User: My target is a Nudix hydrolase domain-containing protein from Actinomycetes, possibly just one domain of it, and my binder is a 69-residue minibinder.

Target: MSLFDDTVLVLKGYEDQEELREAYLGHLEAHPDGTWKSCHAGHITASALVVDPERGQVLLTLHKKLRMWLQMGGHCEPGDATLAAAALREATEESGIPGLTLLPGGPVRLDRHPIPAPCHWHFDVQYAVVAPPGAVHAISDESLDVRWFGYDEVADVADESVVRLLEATRSRL

Starting binder: MTVKELTKKQRKEMSKYVAKKLKEMAKIFRNNFPFEEAKDKKKYKKEFKEAMKNIREIYIKEYIDMVSQ

The two are predicted to dock like this:
Amino acid sequence: MSLFDDTVLVLKGYEDQEELREAYLGHLEAHPDGTWKSCHAGHITASALVVDPERGQVLLTLHKKLRMWLQMGGHCEPGDATLAAAALREATEESGIPGLTLLPGGPVRLDRHPIPAPCHWHFDVQYAVVAPPGAVHAISDESLDVRWFGYDEVADVADESVVRLLEATRSRL
Amino acid sequence: MTVKELTKKQRKEMSKYVAKKLKEMAKIFRNNFPFEEAKDKKKYKKEFKEAMKNIREIYIKEYIDMVSQ
């Protein structure tokens, strides 16, 4: 089964945000390469909110151009067998935390946003991953662009999209 | 649709929308990067301008998409 086929199944099983979900499915119907960065009309991305529920904290990364804290994520790669695997891979790579586990039940939220040229849109599919208790991100010595925030701090450092992702994640914890 | 294709009324609406979003994002930027803590105030102002320029482009695209539906 291809990543494209997995993404379609994931979206069909997602039972929220119906108008946006249908927009994602319509885009994939029109663009057979819609899971790849090469699809300039817009393409699927996979992201994950890294959460430590025992501490009430989330791990965010600093967007270089926007200078705002975001969940971890990025473009799908040919080796990604599923969209969930892509999200977990991105979160593991960016955090350096071993043993992250996907929150059961599939994606937490969908968010479509415009991006600077040459692409027009990211169709982001947002997961949550749970960090082991007491996890410390391993790449803090190499980058100052990754930080833990308490749930109550997120609205001060991130936009409404990240706040809504956190709210949806917390409702499933 | 492009910005050139907007009506005069739509351009006014776009400007208000984008200005509101920029005001909100500037507040977040200052929370992340307090001006009083910056070692190089000139570099800070340059980075702020660049961030707001990128954010402006995003919300212009968002407005165009909304009125093209």

Where do they meet?

Advisor: The site spans the target's loop and strand from Lys65 to Trp69, a strand and loop patch from Arg112 to Trp121, and a partly helical stretch from Ala155 to Glu160. All structures and outcomes here are computed predictions, not laboratory measurements.

User: How does changing the binder's phenylalanine 29 to tyrosine and lysine 61 to arginine affect recognition of the target?

Advisor: Predicted recognition looks essentially the same, so the starting design remains the current lead. In helix 1, either ring rests against the target's Arg67. In helix 3, arginine copies lysine, touching the target's Pro114 and hydrogen bonding to its Ile115 backbone. Both substitutions conserve the chemistry, and an added contact between binder Ile55 and target Met68 brings no evident benefit.

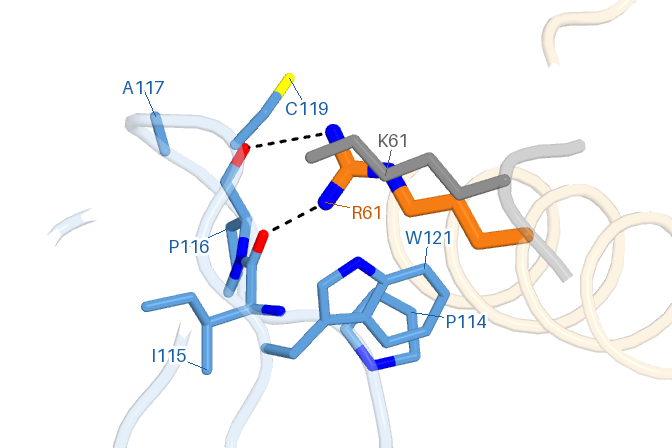
Lysine 61 to arginine near Pro114 and Ile115, with the old side chain gray, the new one orange and target residues blue. These views use one predicted model apiece and draw its polar contacts as dashes; a bond that most other predictions lack is treated as absent in the text.

User: Is asparagine 32 to tyrosine neutral for binding?

Advisor: No, it's predicted to be detrimental. From helix 1, Asn32 hydrogen bonds to the target's Trp69 and the backbone of its Arg67 and Val157. With tyrosine, the binder cannot be placed reliably, probably because a bulky ring cannot reproduce the small amide's bonds.

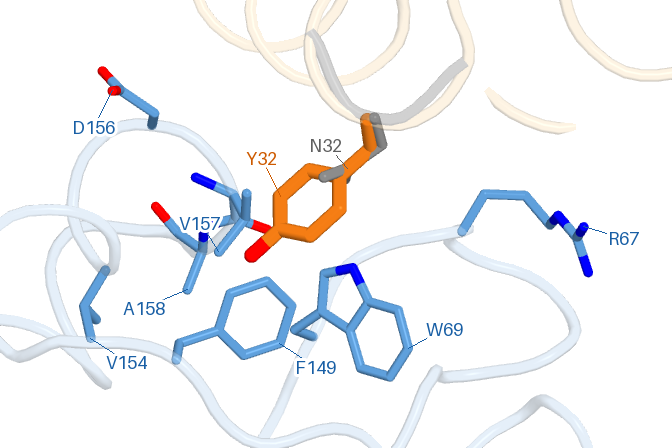
Asparagine 32 to tyrosine, overlaid on the earlier pose, near target Arg67, Trp69 and Val157.

User: For isoleucine 28 to serine, which way does binding move?

Advisor: Sharply downward, in the prediction. Ile28 in helix 1 nestles against the target's Met68, Val157 and Ala158. The serine design has no dependable bound structure; a small polar side chain likely leaves this hydrophobic patch uncovered.

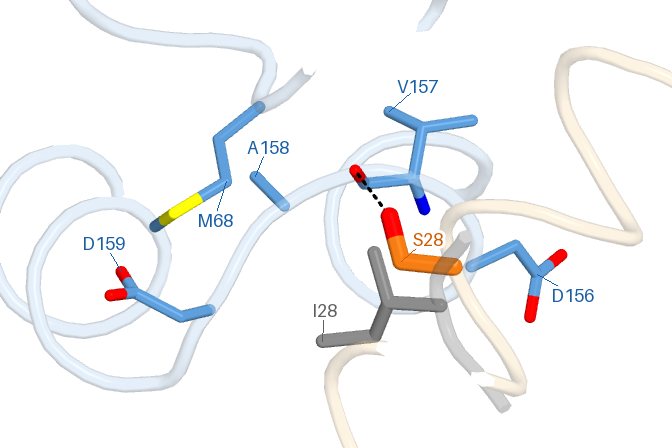
Isoleucine 28 to serine beside target Met68, Val157 and Ala158.

User: What does phenylalanine 33 to glutamine do to recognition?

Advisor: Predicted recognition suffers. Phe33, in the loop after helix 1, lies against the target's Leu62 and Arg67. The arrangement with glutamine is uncertain, but losing a flat, nonpolar face against those side chains is a plausible cost.

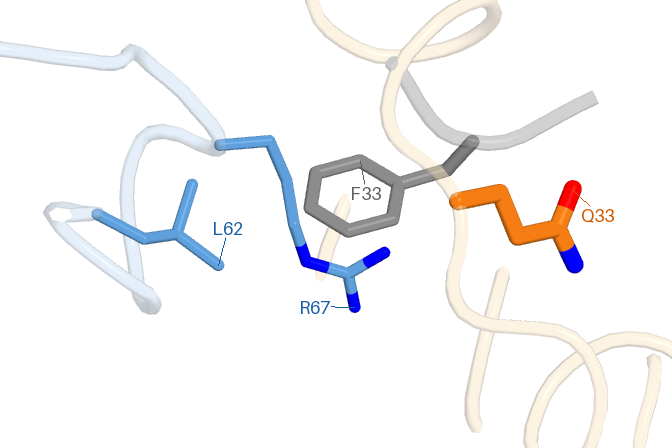
Phenylalanine 33 to glutamine beside target Leu62 and Arg67.

User: Is isoleucine 58 to methionine a neutral substitution?

Advisor: Yes, neutral as modelled. Ile58 in helix 3 touches the target's Leu66 and Pro114, while methionine keeps only Pro114. A flexible hydrophobic side chain of similar size seems to serve about as well.

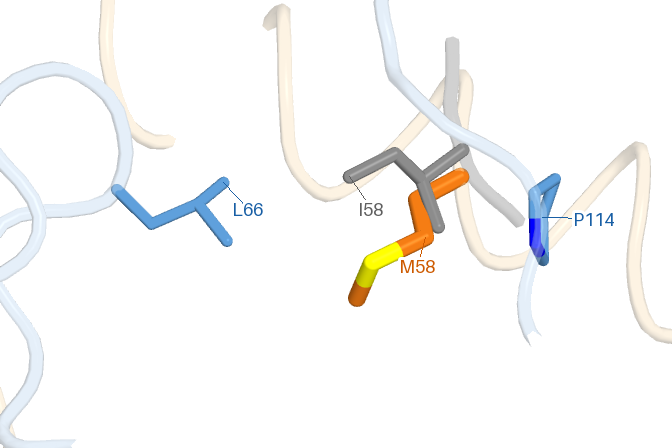
Isoleucine 58 to methionine with target Leu66 and Pro114.

User: In which direction does lysine 61 to threonine take binding?

Advisor: Upward: predicted binding improves, and this design becomes the current lead. This helix 3 position gives up its hydrogen bond to the target's Ile115 backbone, keeps Pro114, and gains Cys119 and Trp121. Close packing by a short, branched side chain appears to outweigh the lost bond.

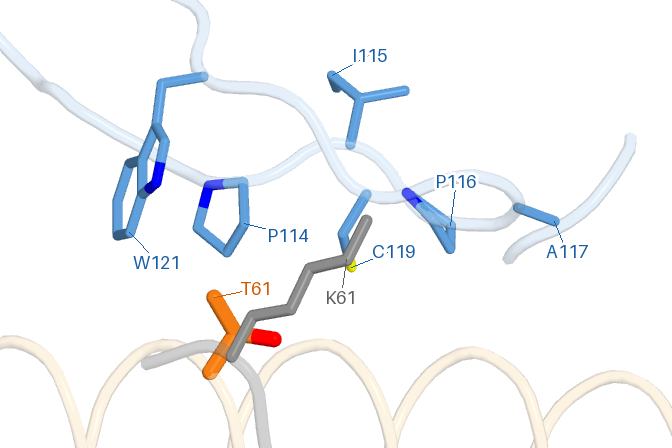
Lysine 61 to threonine among target Pro114, Cys119 and Trp121.

User: With Thr61 in place, how does asparagine 32 to valine affect recognition?

Advisor: Recognition is predicted to suffer badly. In the current lead, Asn32 hydrogen bonds to the target's Trp69 and Val157 backbone. Valine is similar in size but its side chain cannot form those bonds, which may be why no convincing complex emerges.

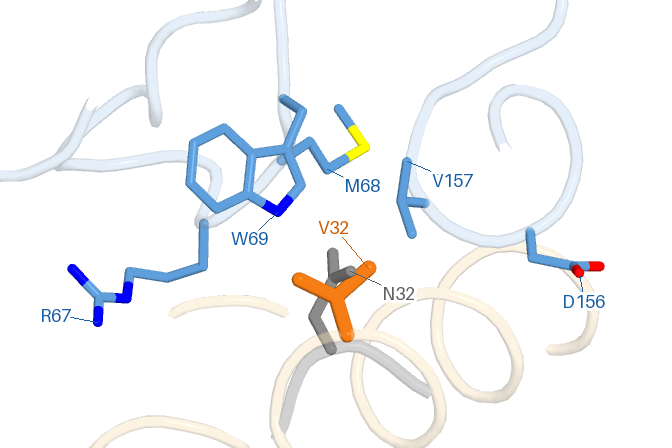
Asparagine 32 to valine, overlaid on the earlier pose, near target Trp69 and Val157.

User: Is asparagine 32 to aspartate neutral?

Advisor: No, it's strongly detrimental in the prediction, and the binder's placement is unresolved. Aspartate keeps the shape but lacks the amide that can donate a hydrogen bond to the target's Val157 backbone. Its charge may also be unwelcome near the target's Asp156.

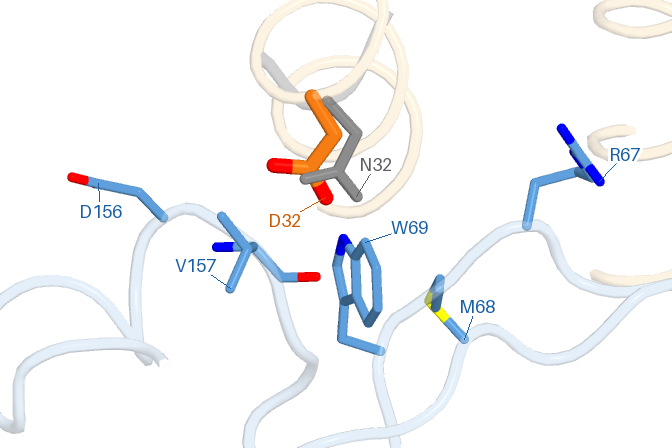
Asparagine 32 to aspartate, overlaid on the earlier pose, near target Trp69, Asp156 and Val157.

User: Which way does binding go with methionine 25 to tyrosine plus isoleucine 28 to histidine?

Advisor: Downward: modelled binding deteriorates greatly. Both original helix 1 residues touch the target's Met68, with Met25 also reaching its Asp159 and Ile28 its Val157. Rigid, more polar rings may fit poorly here, but there is no trustworthy structure, and neither substitution can be blamed alone.

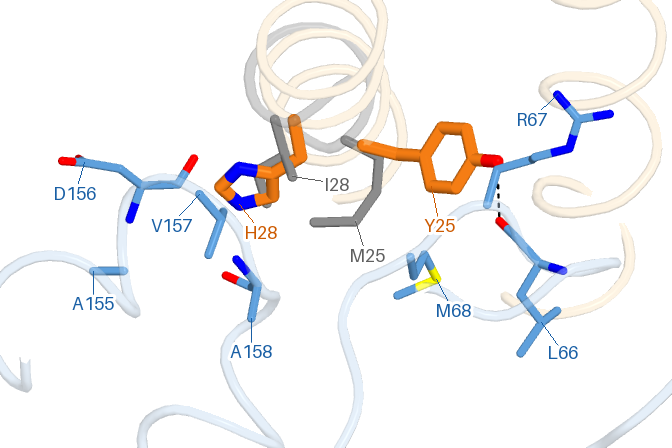
Methionine 25 to tyrosine and isoleucine 28 to histidine near target Met68 and Val157.

User: What is the effect of glutamate 62 to methionine on recognition?

Advisor: Predicted recognition improves, making this the current lead. Glutamate in helix 3 touches only the target's Pro114, whereas methionine reaches Trp121 too. An uncharged, hydrophobic side chain probably suits these two rings better than a carboxylate does.

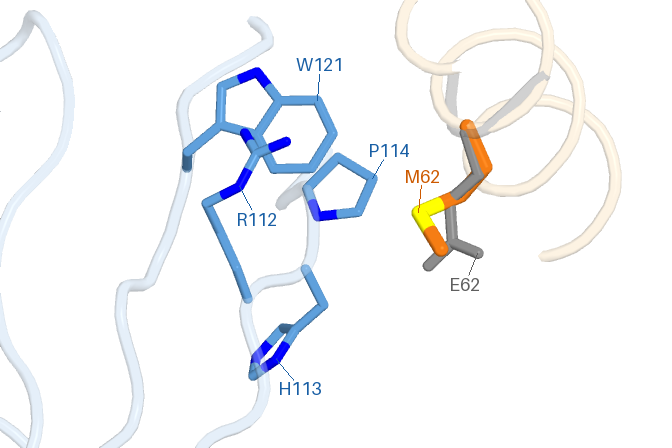
Glutamate 62 to methionine beside target Pro114 and Trp121.

User: On the design carrying Thr61 and Met62, is glutamate 47 to aspartate neutral?

Advisor: Yes, it's expected to be neutral. Glu47 in helix 3 forms a salt bridge with the target's Arg67, which the shorter aspartate only grazes. The bridge from binder Lys21 to target Glu160 also disappears, suggesting that neither pairing is essential.

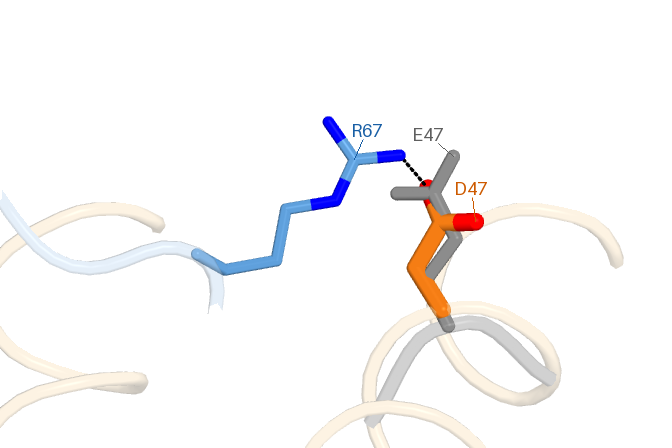
Glutamate 47 to aspartate beside target Arg67.

User: For asparagine 32 to arginine, what is the direction of any change?

Advisor: Steeply downward for computed binding, with no reliable docked arrangement. Arginine can donate hydrogen bonds, but it is probably too long for the spot where asparagine meets the target's Trp69 and Val157 backbone.

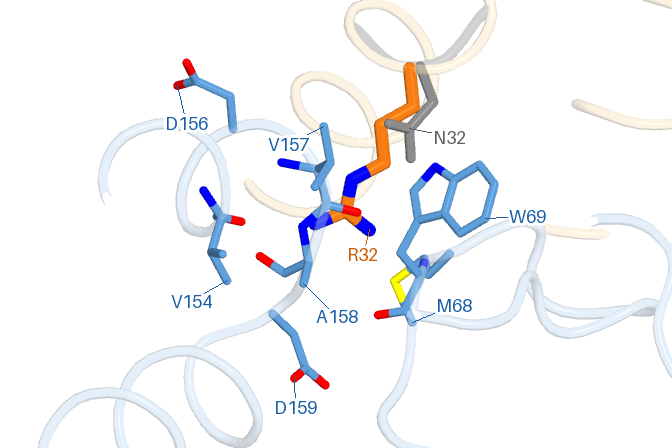
Asparagine 32 to arginine, overlaid on the earlier pose, near target Trp69, Asp156 and Val157.

User: How does recognition respond to isoleucine 28 to aspartate together with tyrosine 59 to histidine?

Advisor: It suffers severely in the prediction, leaving the new contacts unknown. Ile28 covers the target's Met68, Val157 and Ala158, while Tyr59 in helix 3 only brushes its Asp159. A charge on that hydrophobic patch is the likelier culprit, given the serine result, though this design doesn't separate the two substitutions.

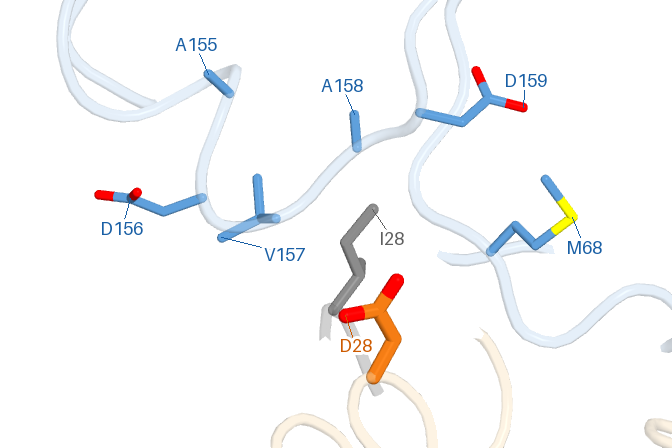
Isoleucine 28 to aspartate near target Met68, Val157 and Ala158.

User: Is glutamate 47 to phenylalanine neutral as far as binding goes?

Advisor: No, it's modelled as detrimental. The salt bridge to the target's Arg67 becomes a packing contact. Binder Lys21 also loses target Glu160, and binder Met62 loses target Trp121. Since aspartate is tolerated without either bridge, the ring's bulk may be the problem.

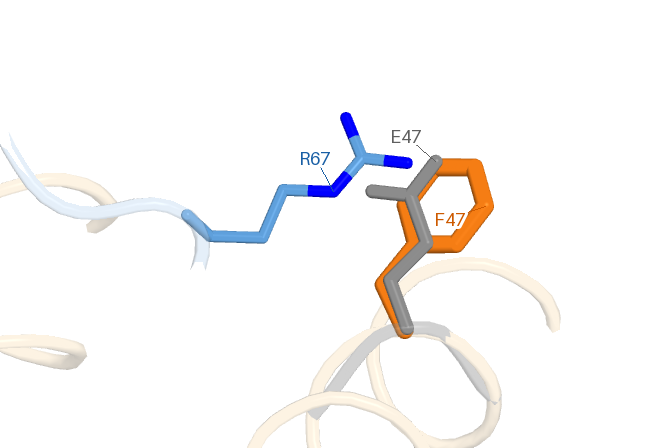
Glutamate 47 to phenylalanine beside target Arg67.

User: Does glutamate 47 to isoleucine move binding up or down?

Advisor: No directional change is predicted, so Glu47 stays. Isoleucine also trades the salt bridge for packing against the target's Arg67, and binder Thr61 loses target Cys119. This position seems able to do without its charge when the replacement is modest in size.

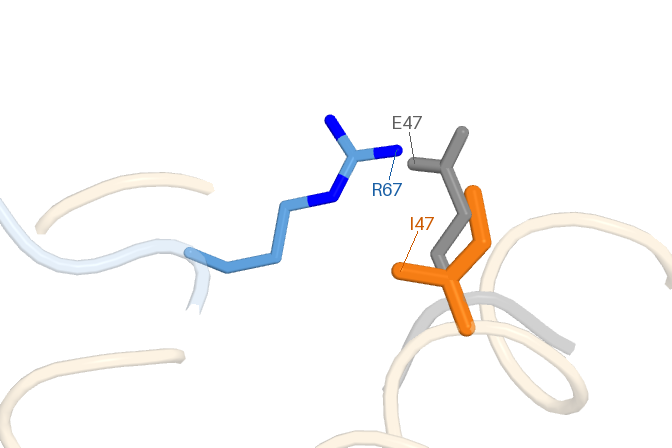
Glutamate 47 to isoleucine beside target Arg67.

User: What happens to recognition with phenylalanine 29 to valine and proline 34 to threonine?

Advisor: Predicted recognition improves, and both substitutions join the current lead. Valine in helix 1 keeps the contact with the target's Arg67, while loop position 34 makes no lasting contact before or after. Binder Asn32 gains a backbone hydrogen bond to target Arg67 and packing against Arg67 and Trp69. Meanwhile, the binder's Lys21, Phe33 and Met62 lose the target's Glu160, Leu62 and Trp121, respectively. A smaller neighbour or a freer loop may help Asn32 settle, but neither substitution can take sole credit.

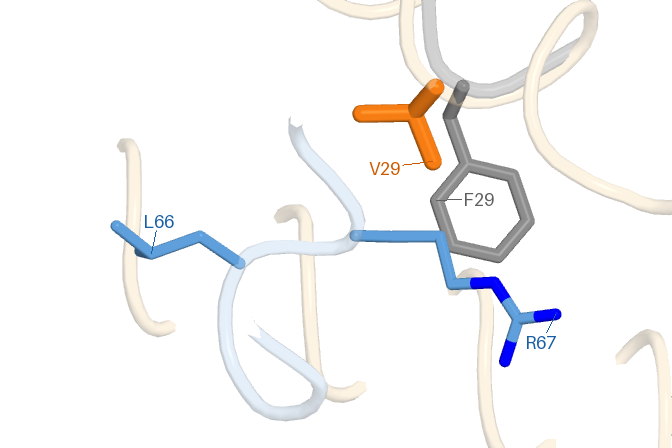
Phenylalanine 29 to valine near target Leu66 and Arg67.

User: Is valine 29 to tryptophan a neutral change?

Advisor: No, it's predicted to be detrimental. Tryptophan touches the target's Leu66 as well as Arg67, and the binder's Ile55 and Met62 gain contacts too. However, binder Asn54 loses its hydrogen bond to the target's Lys65 backbone, and binder Ile28 and Asn32 stop packing against target Asp156 and Trp69, respectively. The large ring may nudge the binder away from more useful contacts.

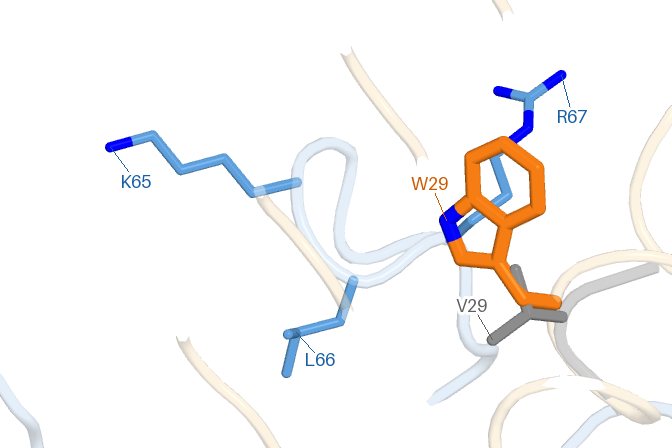
Valine 29 to tryptophan near target Lys65, Leu66 and Arg67.

User: For isoleucine 58 to tryptophan, which way does binding shift?

Advisor: Downward: predicted binding deteriorates greatly. In the current lead, Ile58 spans the target's Leu66, Pro114 and Pro116. Tryptophan meets His113 and Pro114 instead, and binder Asn32 loses its packing against target Trp69. Methionine gives up Leu66 without apparent cost in the starting design, so excess bulk seems a better explanation than that loss alone.

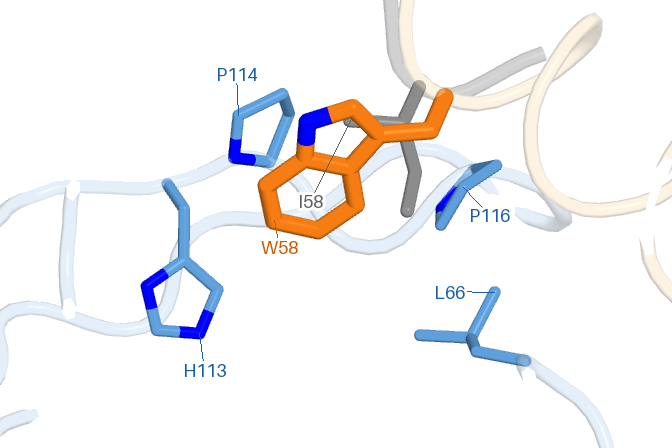
Isoleucine 58 to tryptophan among target Leu66, His113, Pro114 and Pro116.

User: Which design ranks best overall?

Advisor: The one combining phenylalanine 29 to valine, proline 34 to threonine, lysine 61 to threonine and glutamate 62 to methionine. Its predicted binding is far better than the starting design's, and its interface is modelled with confidence.

Its sequence is: MTVKELTKKQRKEMSKYVAKKLKEMAKIVRNNFTFEEAKDKKKYKKEFKEAMKNIREIYITMYIDMVSQ

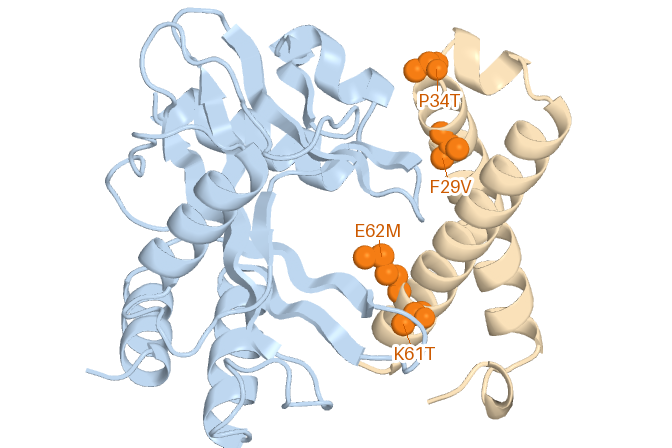
The whole final complex, with the target pale blue, the binder pale orange and side chains that differ from the start as orange spheres.

User: What does this target want from a binder?

Advisor: In and just after the binder's helix 1, the predictions favor asparagine at 32 for hydrogen bonds to the target backbone, hydrophobic isoleucine at 28 against target Val157 and Ala158, and phenylalanine at 33 against target Arg67. Valine at 29 and threonine at 34 are favored as a pair. In helix 3, they favor moderately sized, uncharged side chains around the target's Pro114: isoleucine or methionine at 58, threonine at 61 and methionine at 62. The salt bridge from position 47 appears optional.

They argue against replacing Asn32, even with a similar shape, against polar or charged residues at 28, and against glutamine at 33. They also disfavor tryptophan at 29 or 58 and phenylalanine at 47, where a large ring reaches the target but comes with lost contacts elsewhere.